# Designing a minibinder against a Lactonifactor MarR regulator

A protein surface that mixes rings, small nonpolar groups and charges poses an awkward problem: a binder gains by burying greasy surface, but pays for every polar group it strips of water and leaves unpaired. Here that surface belongs to a MarR-family DNA-binding transcriptional regulator from Lactonifactor (possibly one domain of it), and the binder has 64 residues. Nothing here was made or tested, so all structures and outcomes are computed.

Target: MEEQDTLDNNLQRMLLRISHLYFTKIYQQMDGIGIHPGQIPIIKLLGYKGELSQKEISQSLHIKPPTVAVSIKRLEKSGLIERKPDARDQRVTRVSLTEKGYHIYRTAMKQIQNNEKILFQGFTESEKCLFARFFKQIEENLERLPVDDTIKTDFMCGKE

Starting binder: MTLEEFKKLSAEEQQDVLEDMWKEVKSLIKKVEKDKGNEKLYLADMALGMKMNIFMRVKYGGNQ

Substitutions are always in the binder, and each round is compared with the current lead.

## Round 1: W22F/K26I

Trp22 and Lys26 sit in helix 2 and have no contacts to assign, since the starting design lacks a reliable pose. The variant comes out far ahead in the prediction and becomes the current lead.

Phe22 now rests against target Tyr27, Asp31, His36 and Pro37, and Ile26 against Tyr27 and Asp31. A smaller ring and a branched hydrocarbon plausibly make a snug patch around the tyrosine, though their contributions cannot be separated.

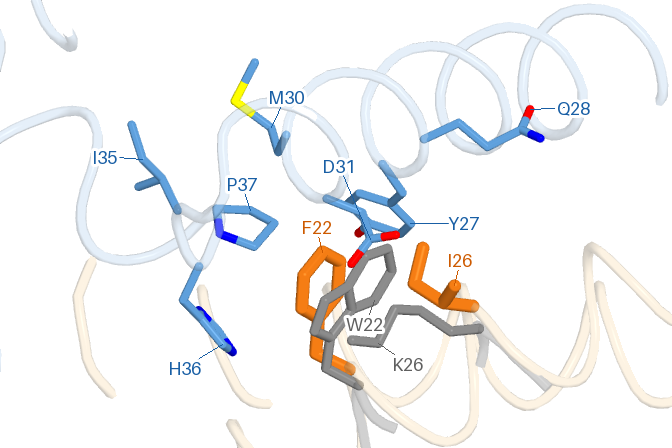
W22F/K26I near target Tyr27, Asp31, His36 and Pro37, with old side chains gray, new ones orange and target residues blue. Each close-up shows one of several predicted models, with close polar atoms joined by dashes; the text follows the consensus of the predictions, so the two can differ.

## Round 2: E12Y/E33Y

In helix 2, Glu12 touches target Val70 and forms salt bridges with Lys73 and Arg74, while Glu33 hydrogen-bonds to target Gln28. The calculation strongly disfavors the pair.

No dependable pose remains. Tyrosine cannot supply the negative charge that complemented the basic patch, which may be part of the cost.

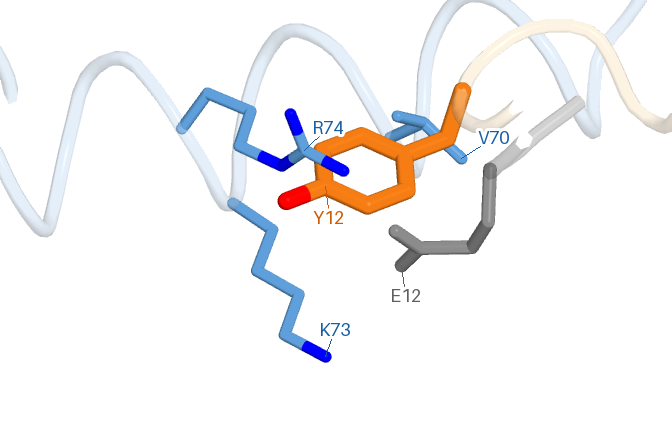
E12Y overlaid on the earlier pose, near target Val70, Lys73 and Arg74.

## Round 3: E12Q/M46Y/G49H

Besides Glu12 at the basic patch, this changes two helix 3 residues: Met46, which lies against target His20, and Gly49, which grazes target Tyr27. The result is far inferior by the score.

The binder's placement becomes uncertain. Glutamine keeps glutamate's shape without its charge, but the two added rings could also crowd the interface.

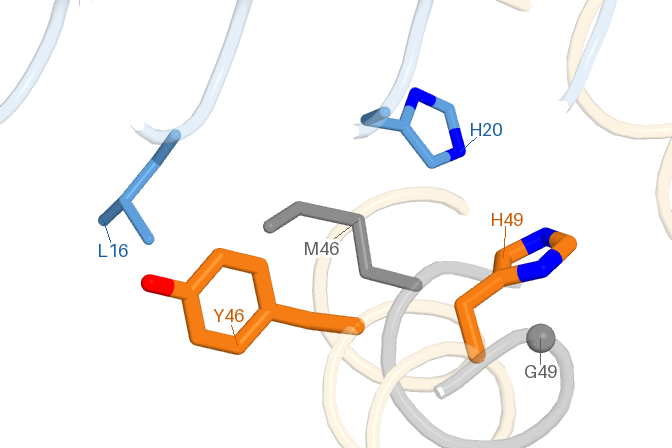
M46Y/G49H overlaid on the earlier pose, near target Leu16 and His20.

## Round 4: D16W/E19Y/M56W

Asp16 and Glu19 in helix 2 both pair with target Arg74, and Met56 in helix 3 covers target Pro37. This variant falls far behind in the prediction.

It has no convincing pose, perhaps because two salt bridges disappear while three bulky rings need room.

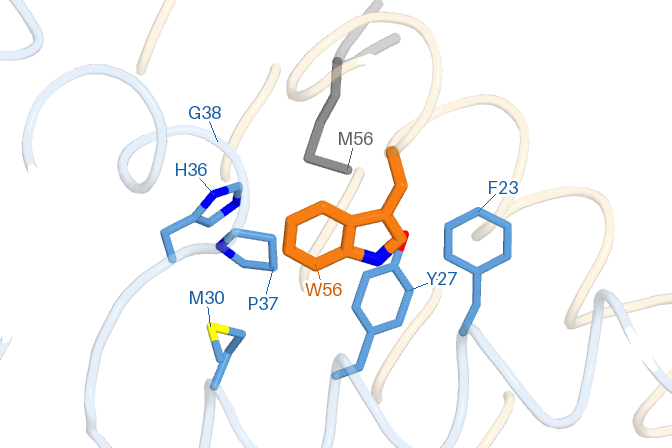
M56W overlaid on the earlier pose, near target Tyr27, His36 and Pro37.

## Round 5: E4D/E12A/M52N

Glu4 in helix 1 makes no stable contact, Glu12 pairs with target Lys73 and Arg74, and Met52 in helix 3 leans on target Tyr27. By the score, the combination is much inferior.

The docking is no longer well defined. Alanine removes an acid and asparagine puts a polar amide beside a ring, so either could be responsible.

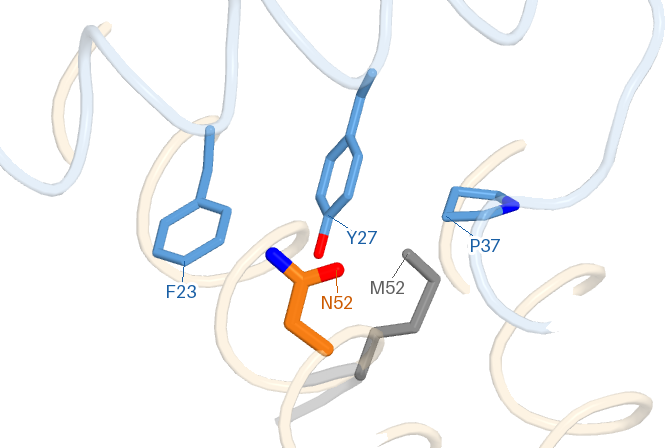
M52N overlaid on the earlier pose, near target Phe23, Tyr27 and Pro37.

## Round 6: E12L/E19R/K59D

Glu12 and Glu19 share target Arg74, while Lys59 in helix 3 rests on target Thr67. These substitutions are heavily disfavored by the calculation.

No reliable pose emerges. Removing one acid and turning another positive probably introduces repulsion near the arginine.

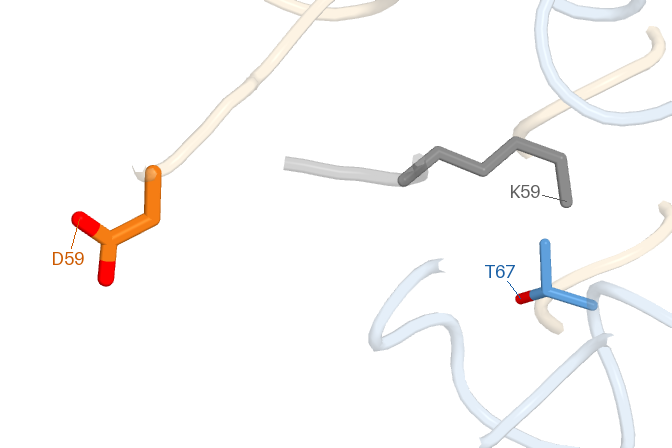
K59D overlaid on the earlier pose, beside target Thr67.

## Round 7: Q14R/K59H/N63D

Gln14 in helix 2 and Asn63 in the terminal loop have no lasting contacts, and Lys59 touches target Thr67. The variant is superior by the score and takes over as the current lead.

His59 keeps that packing and adds a hydrogen bond to Thr67 involving the backbone. Arg14 brushes target Thr67, and Asp63 brushes target His62. Binder Ile29 gains contact with target Tyr27, while binder Ala11 and Glu12 leave target Val70. The hydrogen bond may explain the gain, but it is not isolated.

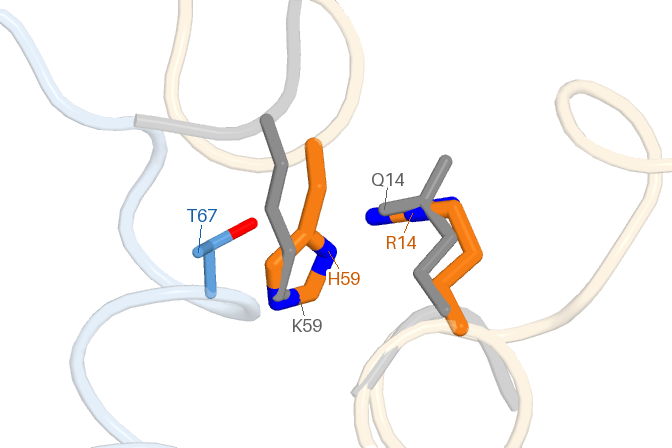
K59H/Q14R around target Thr67.

## Round 8: E12Y/E33Q/Y60R

Glu12 pairs with target Arg74, Glu33 bonds to target Gln28, and Tyr60 in helix 3 lies across target Gly38, Ile63 and Thr67. The prediction puts this variant far behind.

Its pose is unresolved. Besides the missing acids, a flexible, charged arginine probably covers that shallow surface less well than a flat ring.

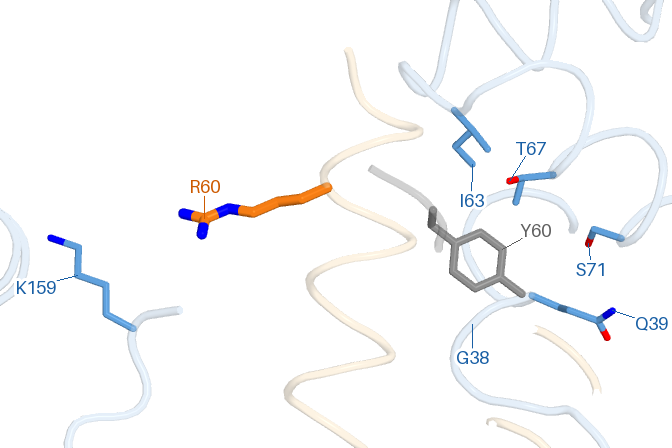
Y60R overlaid on the earlier pose, near target Gly38, Ile63 and Thr67.

## Round 9: L18D/E19D

Leu18 in helix 2 makes a backbone hydrogen bond with target His36, and Glu19 pairs with target Arg74. The double substitution proves far inferior by the score.

The model cannot place it with confidence. Backbone bonding needs no particular side chain, but adjacent aspartates may destabilize the helix that presents it.

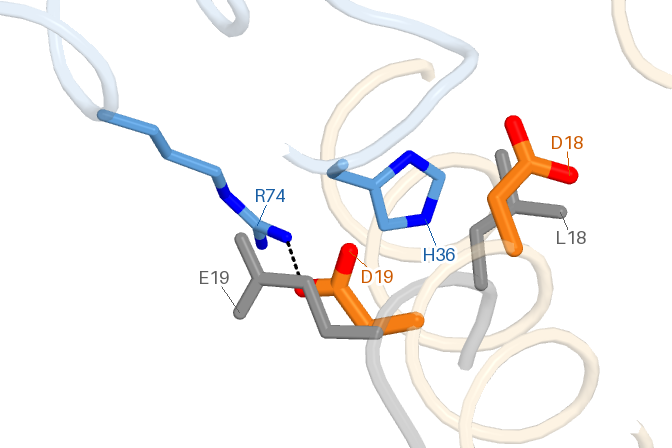
E19D/L18D near target His36 and Arg74.

## Round 10: R14E/E19D/I26E

Arg14 skims target Thr67, Glu19 pairs with target Arg74, and Ile26 contacts target Tyr27 and Asp31. The calculation disfavors this set by a wide margin.

No trustworthy pose survives. Glu26 is a reasonable suspect, since it would replace nonpolar packing with a negative charge next to the target's aspartate.

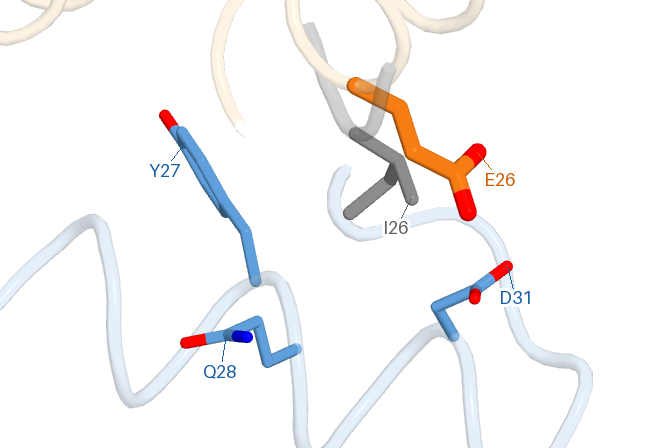
I26E overlaid on the earlier pose, near target Tyr27, Gln28 and Asp31.

## Round 11: E19K/F22H/M46F

Glu19 pairs with target Arg74, Phe22 fills the space by target Tyr27 and Pro37, and Met46 meets target His20. The variant lands well behind in the prediction, a large loss.

Its binding mode is unclear. Lysine would face a like charge, and histidine is a more polar filler than phenylalanine.

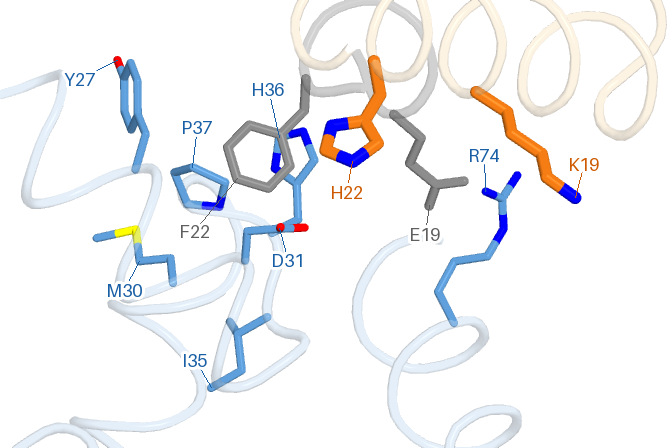
F22H/E19K overlaid on the earlier pose, near target Tyr27, His36, Pro37 and Arg74.

## Round 12: R14Q/I26Y/D63N

Arg14 and Asp63, which lightly touch target Thr67 and His62 respectively, revert to their starting identities. Ile26, against target Tyr27 and Asp31, becomes tyrosine. The score rates this far inferior.

The pose dissolves. Since Gln14 and Asn63 were compatible with docking earlier, the likeliest explanation is that tyrosine is too large here.

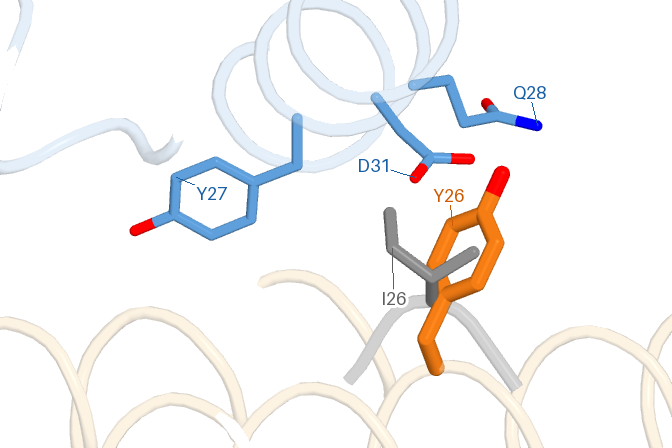
I26Y overlaid on the earlier pose, near target Tyr27, Gln28 and Asp31.

## Round 13: E33K/M50D

Glu33 hydrogen-bonds to target Gln28, while Met50 in helix 3 has no consistent target contact. Together the changes are strongly disfavored by the calculation.

No firm pose is found. Lysine cannot accept a hydrogen bond as glutamate does, and Asp50 might disturb the binder's own fold.

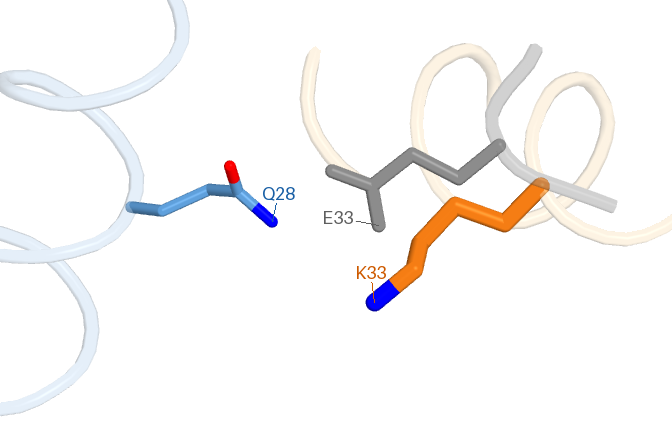
E33K overlaid on the earlier pose, beside target Gln28.

## Round 14: A44E/D45S/G49I

All three lie in helix 3. Ala44 has no regular contact, Asp45 touches and hydrogen-bonds to target His20, and Gly49 barely reaches target Tyr27. The variant comes out ahead in the prediction and is now the current lead.

Ser45 keeps the hydrogen bond, and Glu44 stays off the interface. Ile49 and binder Asn53 now pack against target Phe23, although binder Val25 and Ile29 lose their packing on target Tyr27. Replacing glycine plausibly both fills a gap and steadies the helix, but the credit belongs to the set.

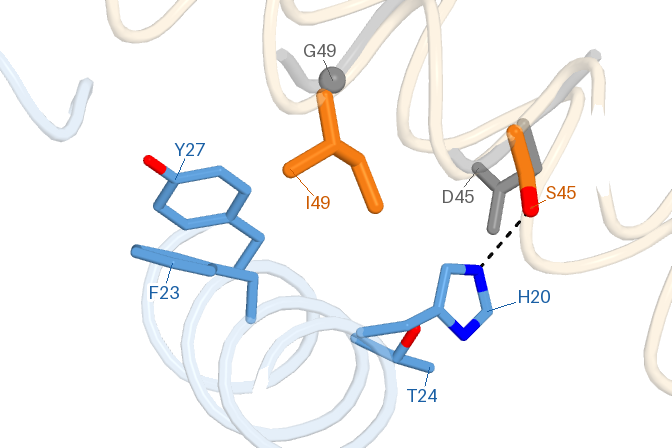
G49I/D45S near target His20, Phe23 and Tyr27.

## Round 15: E19D/M46L/M56I

Glu19 pairs with target Arg74, and Met46 and Met56 contact target His20 and Pro37 respectively. This conservative set is inferior by the score.

Asp19 retains the salt bridge and Leu46 the histidine contact, while Ile56 shifts to target Gly38. Binder Leu18 loses its bond to target His36, though new packing appears on target Tyr27, Met30 and His36. With gains and losses mixed, the contacts do not clearly explain the decline.

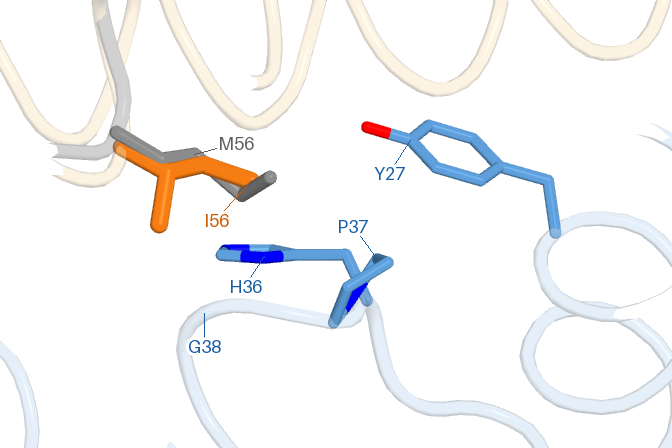
M56I near target Tyr27, His36, Pro37 and Gly38.

## Round 16: A11S/L18W/E19D

In helix 2, Ala11 touches target Pro66, Leu18 bonds through the backbone with target His36, and Glu19 pairs with target Arg74. The prediction leaves this variant far behind.

Ser11 adds a hydrogen bond to target Thr67, Trp18 spreads over target His36, Pro37 and Gly38, and Asp19 reaches target His36 as well as Arg74. However, binder Tyr60 loses target Ile63 and Thr67. The large indole may displace it, so extra contacts need not mean a better fit.

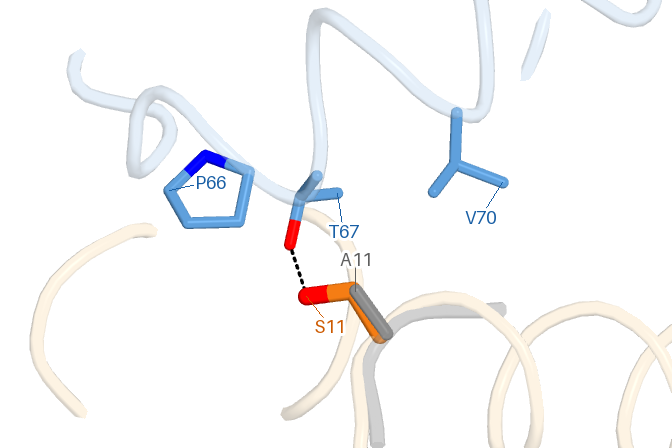
A11S near target Pro66, Thr67 and Val70.

## Round 17: D16N/E19P/V25Y

Asp16 and Glu19 form salt bridges with target Arg74, and Val25 in helix 2 just grazes target Tyr27. The calculation sharply disfavors the variant.

Asn16 and Pro19 merely touch the arginine, and binder Glu12 loses its salt bridge too. Tyr25 bonds to target Thr24 and packs on Tyr27, but binder Ile26 loses that ring. The new contacts apparently cannot offset three lost ion pairs and a proline within a helix.

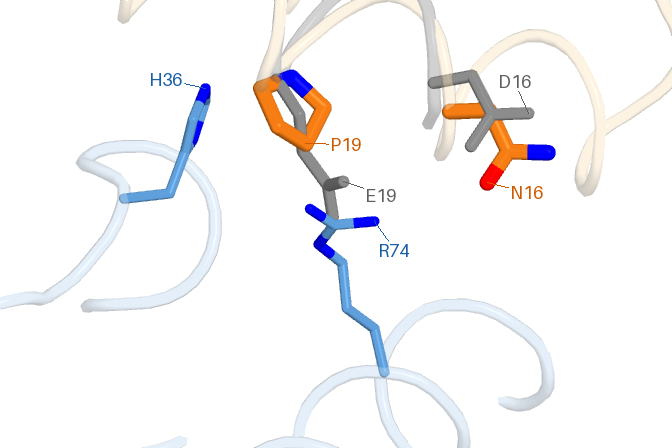
E19P/D16N near target His36 and Arg74.

## What the target wants

The best design is the round 14 variant, carrying W22F/K26I, Q14R/K59H/N63D and A44E/D45S/G49I. It is far superior to the start by the score, with a confidently modelled interface.

Final binder: MTLEEFKKLSAEERQDVLEDMFKEVISLIKKVEKDKGNEKLYLESMALIMKMNIFMRVHYGGDQ

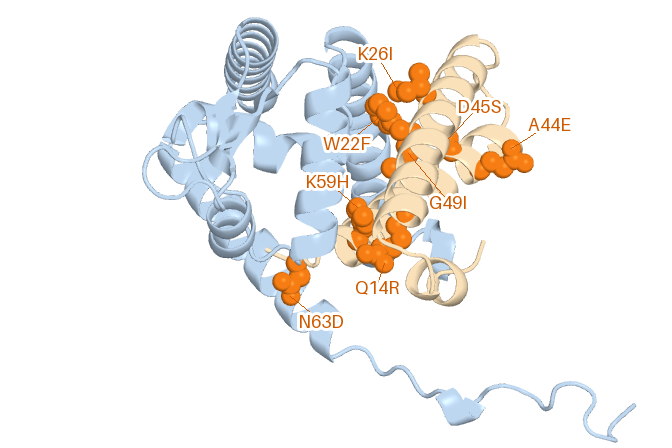
The final complex, with the target pale blue, the binder pale orange and side chains that differ from the start as orange spheres.

The predictions favor a nonpolar center: binder Phe22, Ile26 and Met52 around target Tyr27, Ile49 on target Phe23, and Met56 on target Pro37. They also favor acids at binder positions 12, 16 and 19 facing target Arg74, with Glu12 reaching Lys73 as well. At the edges, binder Glu33 and Ser45 hydrogen-bond to target Gln28 and His20, while binder His59 and Tyr60 cover target Thr67.

Because substitutions always came in groups, single-position preferences remain inferences. The calculations argue against neutralizing or reversing the acids, shortening Glu19, putting polar groups in the nonpolar center, and forcing large rings into positions 18, 26 or 56.